# A two-helix minibinder against a gammaproteobacterial orphan protein

The starting design is a 64-residue minibinder, an N-terminal loop followed by two helices, that sits against an orphan protein from Gammaproteobacteria. Its first helix lies across the target's strands and neighbouring loops, while its second meets one of those loops. All complexes here are computed models, and the binding outcomes are predictions drawn from them, not measurements.

Target sequence: MRKLGISIALLALAGCASTNYSDFDVSEAVISKLKINETHNLNERQHKLEISFDYEISEYVDANNLYNCSVQFLALDGTTISISNGKKSPCELNKAKGEKSIVWPTILDKAHSPSEEQLSKIKYPIEYFIAIHQRTGKNTNRIIGKSAIQVSTVKI

Starting binder sequence: MREAFGGVKTEEGFRFQVAFQLRSFANMLENAPSPEERRELEEELREYLREARREAREFRRAAA

Predicted complex (target, then binder):
């Protein structure tokens, strides 16, 4: 029984998974003054990123829940892994130019129960970037801005 | 359609966007809470792939 999700991912994602992050050329949204503080206590399974930044969205459209940000974690195979913040709309952006502060748990935080397969795909030390998204449909969006790659100070 | 893929300047960037969205669909399909929601996701994925293939051809045509 070939897995439905795996089959779909292999058709498109395997080819695109080799795409280098540096070739990702979006600039409709700009992230600046990025500041990241890590809170960690691995004995208590705590690892959170405290993130703040300024942003500006070109050609901003004022509509509910149209713009959001996320933290995208890098996998060993060069793809990105989306690890949930655990909240419905954790990083809504509602201005053409503004500031945002969020707290985002990593895969090491007790907010998650990752499978062994998921853990094996993460690059360590953890690498990530902030992405700004624009919704394009009920379950679709596009990344319109991104930060530079960030590296966690937590060594495993 | 333009909203789905606008702002990307290169085929490599376009492929990154598609890969990102397809991984999101895969996760949603694996976790769909009902057969009806799974069917809706499959239809949306089919539409997305159709538009992505069309956009990929646009990049190849422009490169020629």
């Amino acid at each position: 029984m070939r897995k439905l999700g795996i089959s779909i991912a292999l058709l498109a994602l395997a080819g695109c998974a080799s795409t280098n992050y540096s070739d990702f050329d979006v600039s409709e949204a700009v992230i600046s003054k990025l500041k990241i503080n890590e809170t960690h206590n691995l004995n208590e399974r705590q690892h959170k990123l405290e993130i703040s930044f300024d942003y500006e969205i070109s050609e901003y459209v004022d509509a509910n829940n149209l713009y959001n940000c996320s933290v995208q974690f890098l996998a060993l195979d060069g793809t990105t892994i989306s690890i949930s913040n655990g909240k419905k709309s954790p990083c809504e952006l509602n201005k053409a130019k503004g500031e945002k502060s969020i707290v985002w748990p990593t895969i090491l935080d007790k907010a998650h129960s990752p499978s062994e397969e998921q853990l094996s795909k993460i690059k360590y030390p953890i690498e990530y970037f902030i992405a700004i998204h624009q919704r394009t449909g009920k379950n679709t969006n596009r990344i319109i801005g991104k930060s530079a790659i960030q590296v966690s100070t937590v060594k495993i | 359609m333009r909203e789905a893929f606008g702002g990307v300047k290169t085929e490599e960037g376009f492929r990154f966007q598609v890969a990102f969205q397809l991984r999101s669909f895969a996760n949603m399909l694996e976790n769909a809470p009902s057969p009806e929601e799974r069917r809706e996701l499959e239809e949306e994925l089919r539409e997305y792939l159709r538009e992505a293939r069309r956009e990929a051809r646009e990049f190849r045509r422009a490169a020629a």

Along helix 1, binder Phe16 touches target Phe24 and Thr80, binder Gln17 and Phe20 meet the strand carrying target Ile143, and binder Arg23 reaches target Thr79 and Thr80. Helix 2 contacts target Lys138 and Asn139, and the binder's loop makes backbone hydrogen bonds with target Arg142 and Asp25.

Each design below is made from the incumbent, the best-scoring binder up to that point. All swaps are in the binder.

## Helix 1 and the target's strands

The first design is p.Gly13Asp + p.Arg23Asn. Gly13 only grazes target Asp23 and Asp25, while Arg23 rests against target Thr79 and hydrogen-bonds to both the backbone and side chain of Thr80. The pair scores above the start and becomes the incumbent.

Asn23 keeps the Thr79 contact and the backbone bond, and Asp13 meets target Phe24. The pose shifts: binder Thr10 leaves target Asp25, while binder Phe16, Val18 and Leu22 pick up target Tyr21, Leu13 and Leu10, respectively. The gain may come from this reseating, but neither swap can be credited alone.

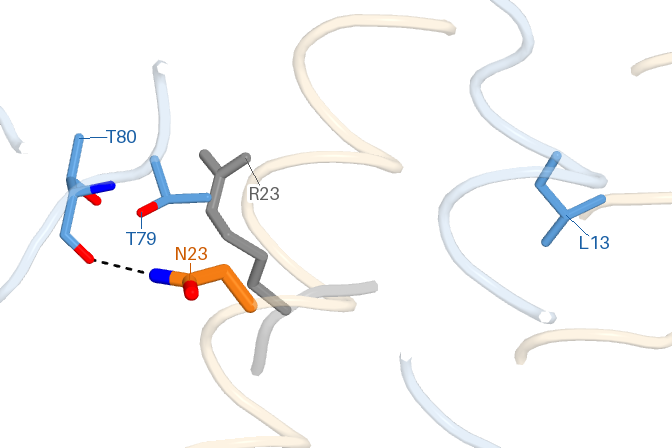
The p.Arg23Asn swap, with the old side chain in gray, the new one in orange, and target Leu13, Thr79 and Thr80 in blue. Here and below, any dashes link polar atoms that lie close in one sampled model; the discussion ignores those that don't recur across predictions.

Next, p.Phe20Tyr adds a hydroxyl to a ring that lies among target Gln72, His133 and Ile143. It is predicted to stabilize the complex and is carried forward.

Tyr20 stays against His133 and Ile143, gives up Gln72, and gains contact and a hydrogen bond with target Asn141. Binder Asp13 loses target Phe24. Tyrosine probably suits this partly polar site because its ring covers the isoleucine while its hydroxyl finds a partner.

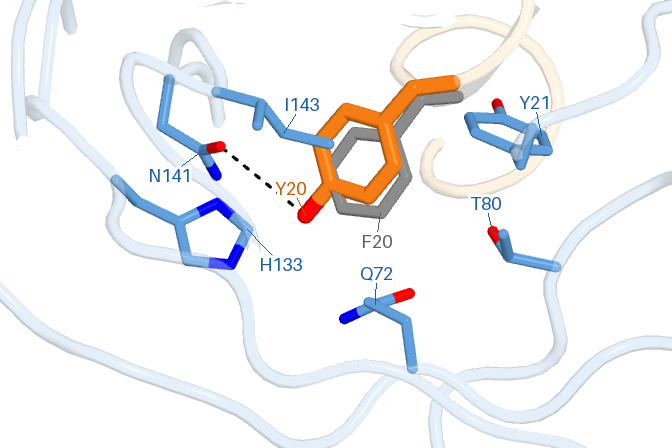
The p.Phe20Tyr swap among target Gln72, His133, Asn141 and Ile143.

## Helix 2 and its neighbours

In p.Leu49Ile, a leucine touching target Leu13 gives way to its beta-branched isomer. The swap is predicted to be tolerated, scoring about level with the incumbent, which stays.

Ile49 has no lasting contact with the target, and binder Leu22 also comes away from Leu13. That suggests this hydrophobic patch contributes little.

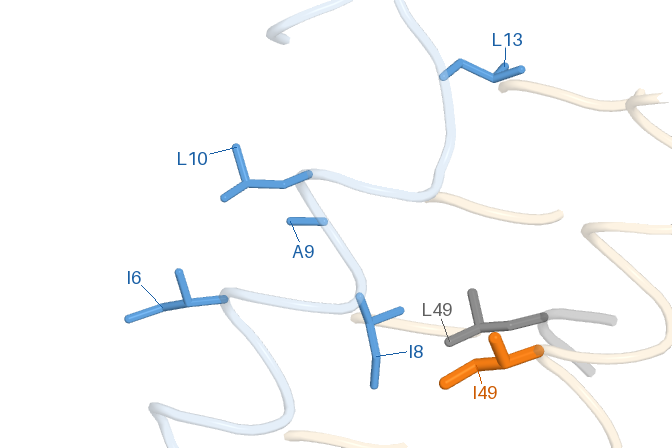
The p.Leu49Ile swap with target Ile6, Leu10 and Leu13.

The design p.Val18Ser + p.Glu44Leu alters both helices. Val18 has no steady partner in the incumbent, whereas Glu44 lies against target Asn139 and hydrogen-bonds to it. This design is predicted to bind worse.

Ser18 is likewise unengaged, and Leu44 touches target Lys138 and Asn139 without the hydrogen bond. A hydrocarbon side chain is plausibly a poor match for this polar loop, though serine could also weaken the binder's own packing.

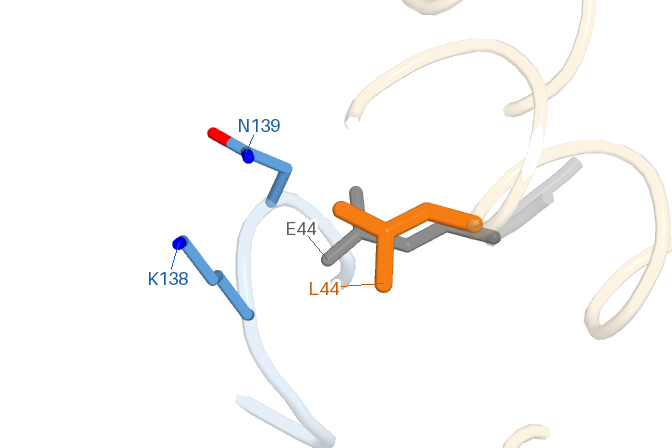
The p.Glu44Leu swap beside target Lys138 and Asn139.

## The middle of helix 1

With p.Gln17His, the residue replaced lies along target Arg142 and Ile143 and hydrogen-bonds to the Ile143 backbone. The result scores far below the incumbent.

His17 touches target Phe24 and Ile143, and binder Asp13 regains Phe24, but the backbone bond and the Arg142 contact are gone. A strand's backbone offers polar groups in fixed directions, and glutamine's flexible amide probably meets them in a way the imidazole cannot.

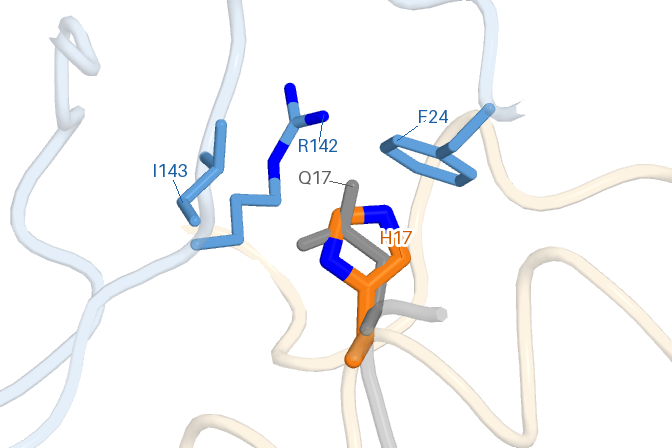
The p.Gln17His swap with target Phe24, Arg142 and Ile143.

In p.Ala4Leu + p.Gln17Met, the same backbone-bonded glutamine changes along with a loop alanine that brushes target Thr136 and Arg142. The combination is predicted to be severely damaging.

The binder cannot be placed reliably, so there are no new contacts to read. Methionine has roughly glutamine's reach but lacks its amide, which fits a need for the hydrogen bond, although Leu4 may contribute.

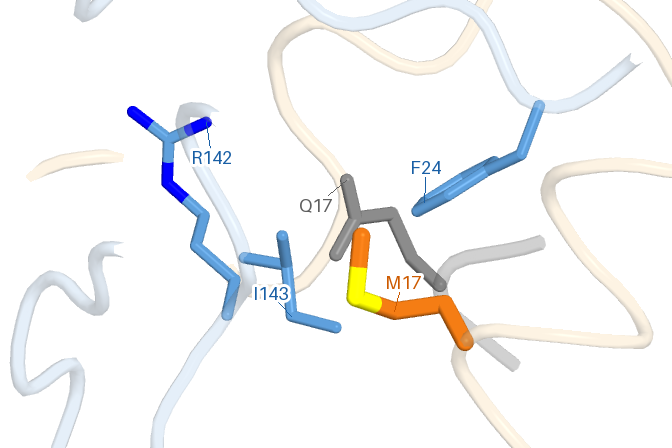
The p.Gln17Met swap, shown with target Phe24, Arg142 and Ile143.

Two glutamates enter with p.Phe16Glu + p.Asn23Glu. Phe16 nestles among target Thr19, Asn20, Tyr21, Asp23 and Phe24, and binder Asn23 holds target Thr79 and the Thr80 backbone. Together the swaps are predicted to destabilize the complex greatly.

Glu16 retains Thr19 and Phe24 and bonds to the Asn20 backbone, but loses Tyr21 and Asp23. Glu23 touches target Thr80 and Ile81 with no hydrogen bond. Likely costs include the missing ring, a negative charge near target Asp23, and the lost Thr80 bond, in proportions this design cannot separate.

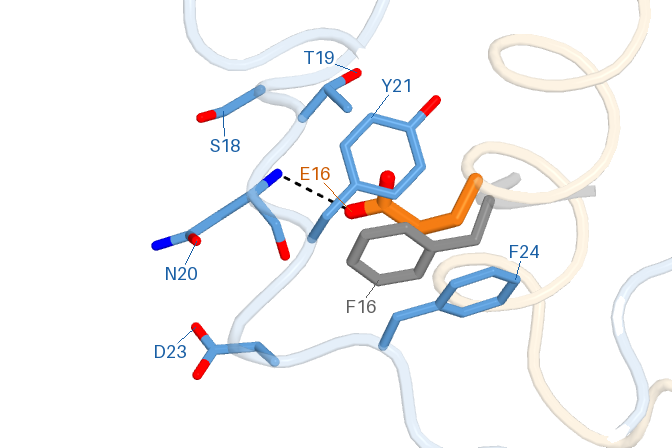
The p.Phe16Glu swap among target Thr19, Asn20, Tyr21, Asp23 and Phe24.

The design p.Gly7Phe + p.Gln17Phe puts rings in place of Gly7, which skims target Glu28 and Arg142, and Gln17, the partner of the target's Ile143 backbone. Predicted binding is much worse.

No dependable pose emerges. Phenylalanine cannot supply the side-chain hydrogen bond, in keeping with the other swaps at position 17, and replacing glycine may also restrict the loop.

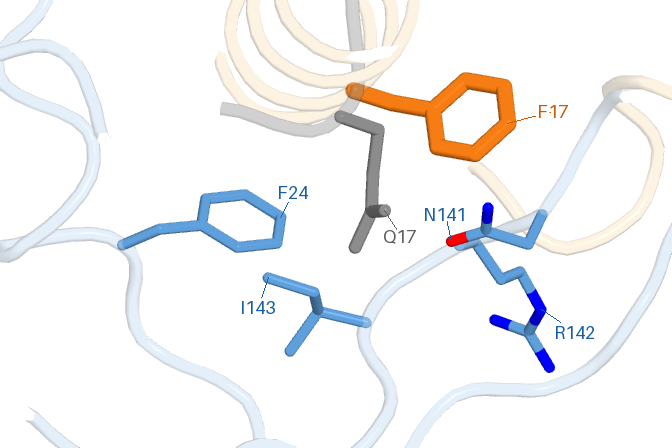
The p.Gln17Phe swap with target Phe24, Asn141, Arg142 and Ile143.

## The rim of helix 2

In p.Arg46Gln + p.Tyr48Phe, both positions are peripheral: Arg46 has no persistent target contact, and Tyr48 just reaches target Thr140. The design scores far below the incumbent.

Gln46 grazes target Ile6, Phe48 makes no steady contact, and binder Gln17 loses its packing against target Ile143. These small changes do not explain so large a drop.

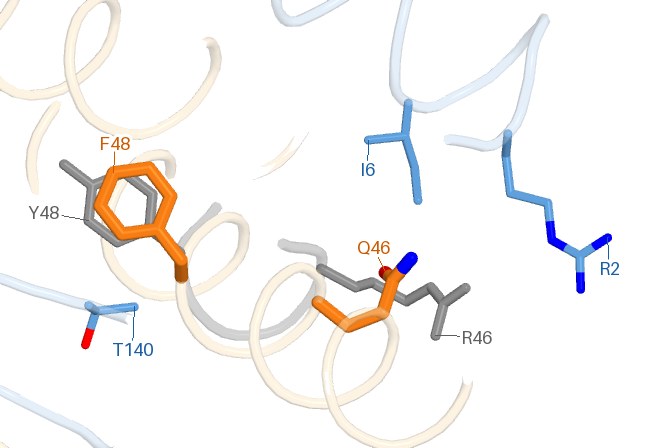
The p.Arg46Gln + p.Tyr48Phe swaps with target Arg2, Ile6 and Thr140.

## The aromatic face of helix 1

The pair p.Phe16Tyr + p.Asn23Phe changes the ring seated by target Tyr21 and Phe24, and the asparagine bonded to the target's Thr80 backbone. It is predicted to be damaging.

Tyr16 keeps much of the ring's seat and adds hydrogen bonds to target Ser18 and the Asn20 backbone. Phe23 touches target Thr79 but loses the Thr80 bond. That loss may outweigh the new bonds, but the effect of Tyr16 alone is unknown.

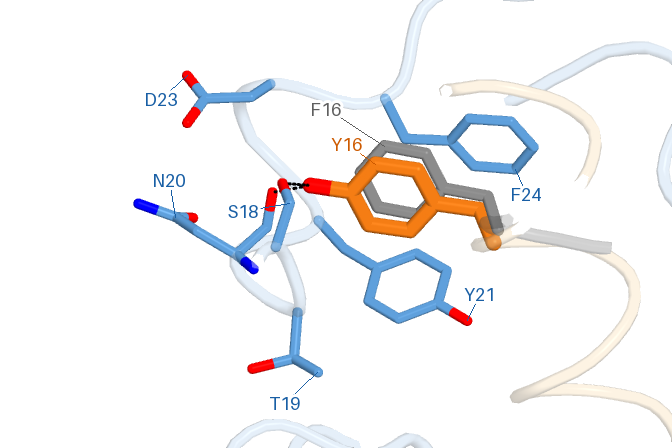
The p.Phe16Tyr swap among target Ser18, Thr19, Asn20, Tyr21 and Phe24.

Then comes p.Tyr20Gly + p.Arg46Asp. Tyr20 contacts target His133, Asn141 and Ile143, with a hydrogen bond to Asn141, while Arg46 has no regular partner. The prediction is a strongly destabilized complex.

Neither new residue engages the target, the pose shifts, and binder Phe16 slips from target Asn20 and Asp23. Replacing the ring with helix-weakening glycine is the obvious suspect. However, both designs that replace Arg46 fall steeply, so it may matter within the binder.

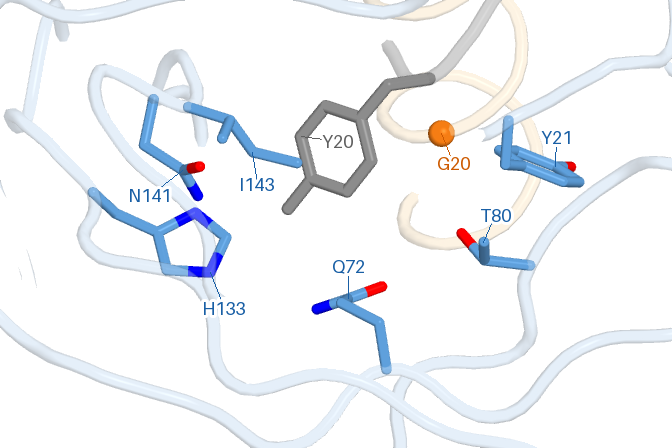
The p.Tyr20Gly swap with target His133, Asn141 and Ile143.

## The N-terminal loop

In p.Glu3Lys + p.Ala4Phe, the outgoing residues make only glancing contacts, Glu3 with target Thr136 and Ala4 with target Thr136 and Arg142. The pair is predicted to be advantageous, and both swaps join the incumbent.

Phe4 settles against target Thr140, Lys3 finds no fixed partner, and binder Leu22 loses target Leu13. The ring may help anchor the loop, though the charge reversal could also contribute. In this model, binder Tyr20 hydrogen-bonds to target His133 instead of Asn141.

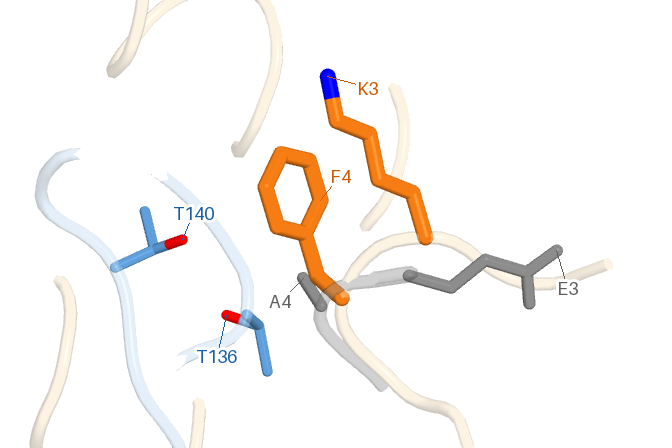
The p.Glu3Lys + p.Ala4Phe swaps with target Thr136 and Thr140.

## Helix 1 and the loop across the strands

The design p.Gln17Met + p.Tyr20Thr changes neighbours one helical turn apart. Gln17 touches target Arg142 and bonds to the Ile143 backbone, and Tyr20 covers target His133 and Ile143. It scores far below the new incumbent.

The binder adopts a different pose, with Met17 against Arg142 and Thr20 scarcely reaching target Gln72 and Thr80. Neither position keeps its hydrogen bond, which probably leaves helix 1 poorly registered on the strands.

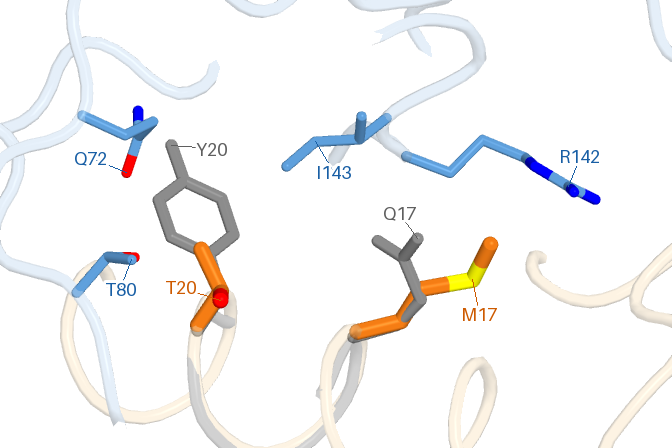
The p.Gln17Met + p.Tyr20Thr swaps, with the old binder laid onto the new pose, beside target Gln72, Thr80, Arg142 and Ile143.

On its own, p.Tyr20Thr replaces the ring over target His133 and Ile143 and leaves Gln17 in place. This design is predicted to bind worse.

Thr20 reaches only Ile143. As the pose shifts, binder Phe16 trades target Thr19, Asn20 and Tyr21 for Phe129 and Ile143, and binder Phe4 gains a backbone bond to target Arg142. Threonine seems too short to stand in for tyrosine, despite its hydroxyl. The steeper fall of the previous design points to an added cost from Met17.

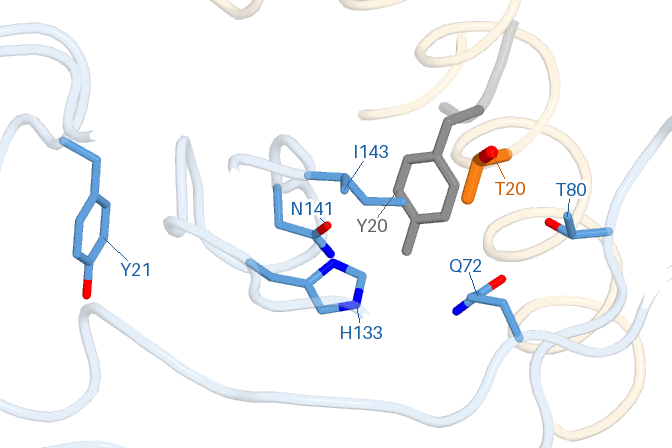
The p.Tyr20Thr swap with target Gln72, His133, Asn141 and Ile143.

With p.Phe4Leu + p.Tyr20Phe, the changes fall on the ring against target Thr140 and the hydroxyl bonded to target His133. The design scores below the incumbent.

Leu4 only brushes target Thr136, Thr140 and Arg142, though binder Arg2 gains contact with Thr136. Phe20 sits among target Gln72, His133 and Ile143 without a hydrogen bond. This agrees with the earlier preference for tyrosine, and looser packing at position 4 may add to the cost.

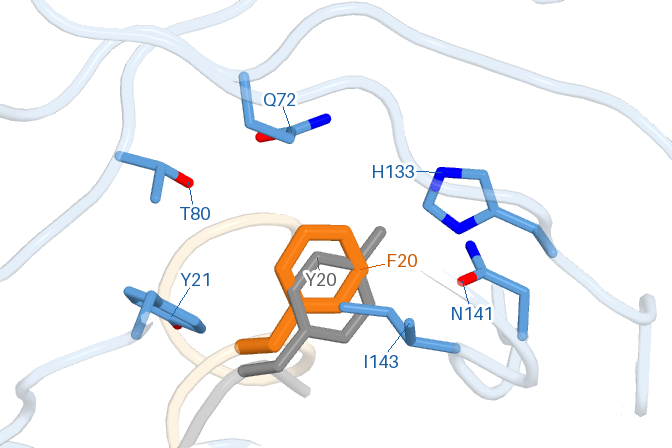
The p.Tyr20Phe swap among target Gln72, His133, Asn141 and Ile143.

In p.Phe4Leu + p.Asn23Gly, the ring on target Thr140 changes together with the asparagine holding target Thr79 and the Thr80 backbone. The swaps are predicted to destabilize the complex.

Leu4 skims target Thr136 and Arg142, and Gly23 hardly meets Thr79 or Thr80. In the shifted pose, binder Glu40 loses its salt bridge to target Lys138, binder Leu41 leaves target Asn139, and binder Glu12 approaches the like-charged target Asp23. New contacts from binder Gln17 to target Phe24 and binder Tyr48 to target Thr140 apparently do not compensate. Either swap could be responsible.

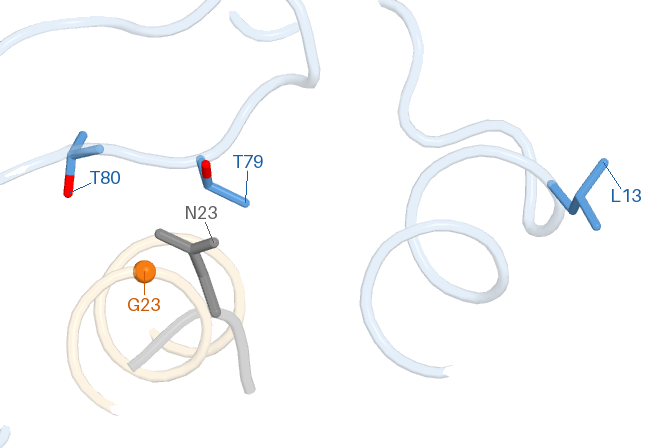
The p.Asn23Gly swap with target Leu13, Thr79 and Thr80.

The pair p.Gln17Trp + p.Tyr20Phe replaces the side chains bonded to the target's Ile143 backbone and His133, respectively. It is predicted to be highly damaging.

The model gives no trustworthy placement. Losing the hydroxyl probably accounts for some of this, and a bulky indole seems unlikely to reproduce glutamine's geometry.

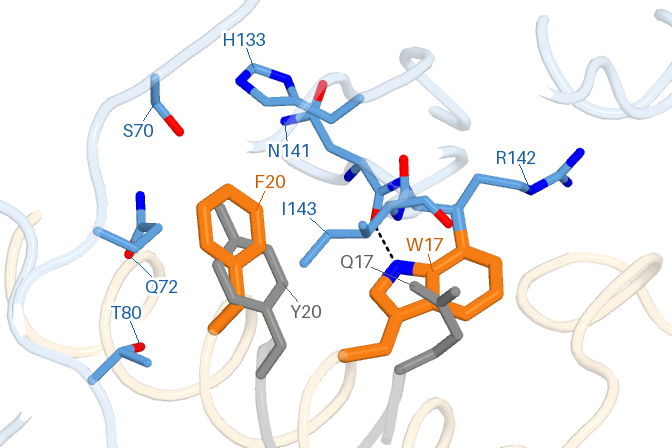
The p.Gln17Trp + p.Tyr20Phe swaps with target Gln72, His133, Asn141, Arg142 and Ile143.

## The interface as a whole

The best design overall carries p.Glu3Lys + p.Ala4Phe + p.Gly13Asp + p.Phe20Tyr + p.Arg23Asn. It scores far above the start, and its interface is predicted with confidence.

Final binder sequence: MRKFFGGVKTEEDFRFQVAYQLNSFANMLENAPSPEERRELEEELREYLREARREAREFRRAAA

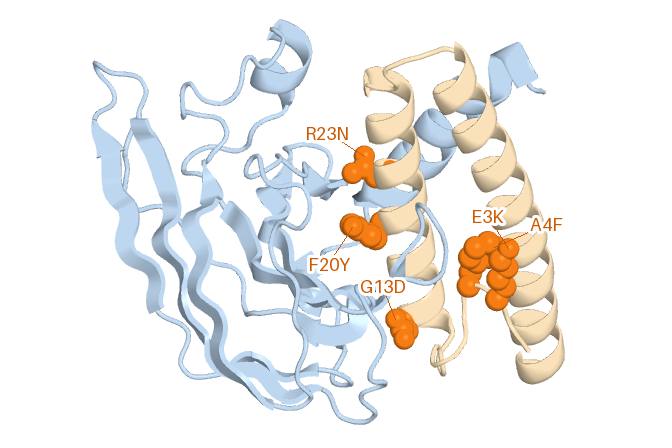
The whole final complex, with the target in pale blue, the binder in pale orange, and side chains that differ from the start as orange spheres.

The predictions favor a helix that combines aromatic packing with hydrogen bonds to the target's backbone. The clearest preferences are for glutamine at binder position 17, bonded to the backbone of target Ile143, and tyrosine at 20, covering target His133 and Ile143 with its hydroxyl engaged. Evidence from paired swaps also supports an aromatic ring at 16 by target Tyr21 and Phe24, a hydrogen-bond donor such as asparagine at 23 for the target's Thr80 backbone, and phenylalanine at 4 against target Thr140.

Around the target loop from Lys138 to Thr140, the best model retains polar partners in binder Gln21, Glu40 and Glu44, with packing from Phe25, Met28 and Leu41, although only Glu44 is tested by a swap. Binder Asp13 ends up near the like-charged target Glu28, so it is not necessarily ideal.

The predictions disfavor hydrophobic or ring-bearing replacements for Gln17, small residues at 20, glutamates at 16 and 23 together, and combinations that trade a hydrogen bond for nonpolar contact alone. They also suggest caution with binder Arg46 and Tyr48, whose joint replacement is costly even though they hardly meet the target.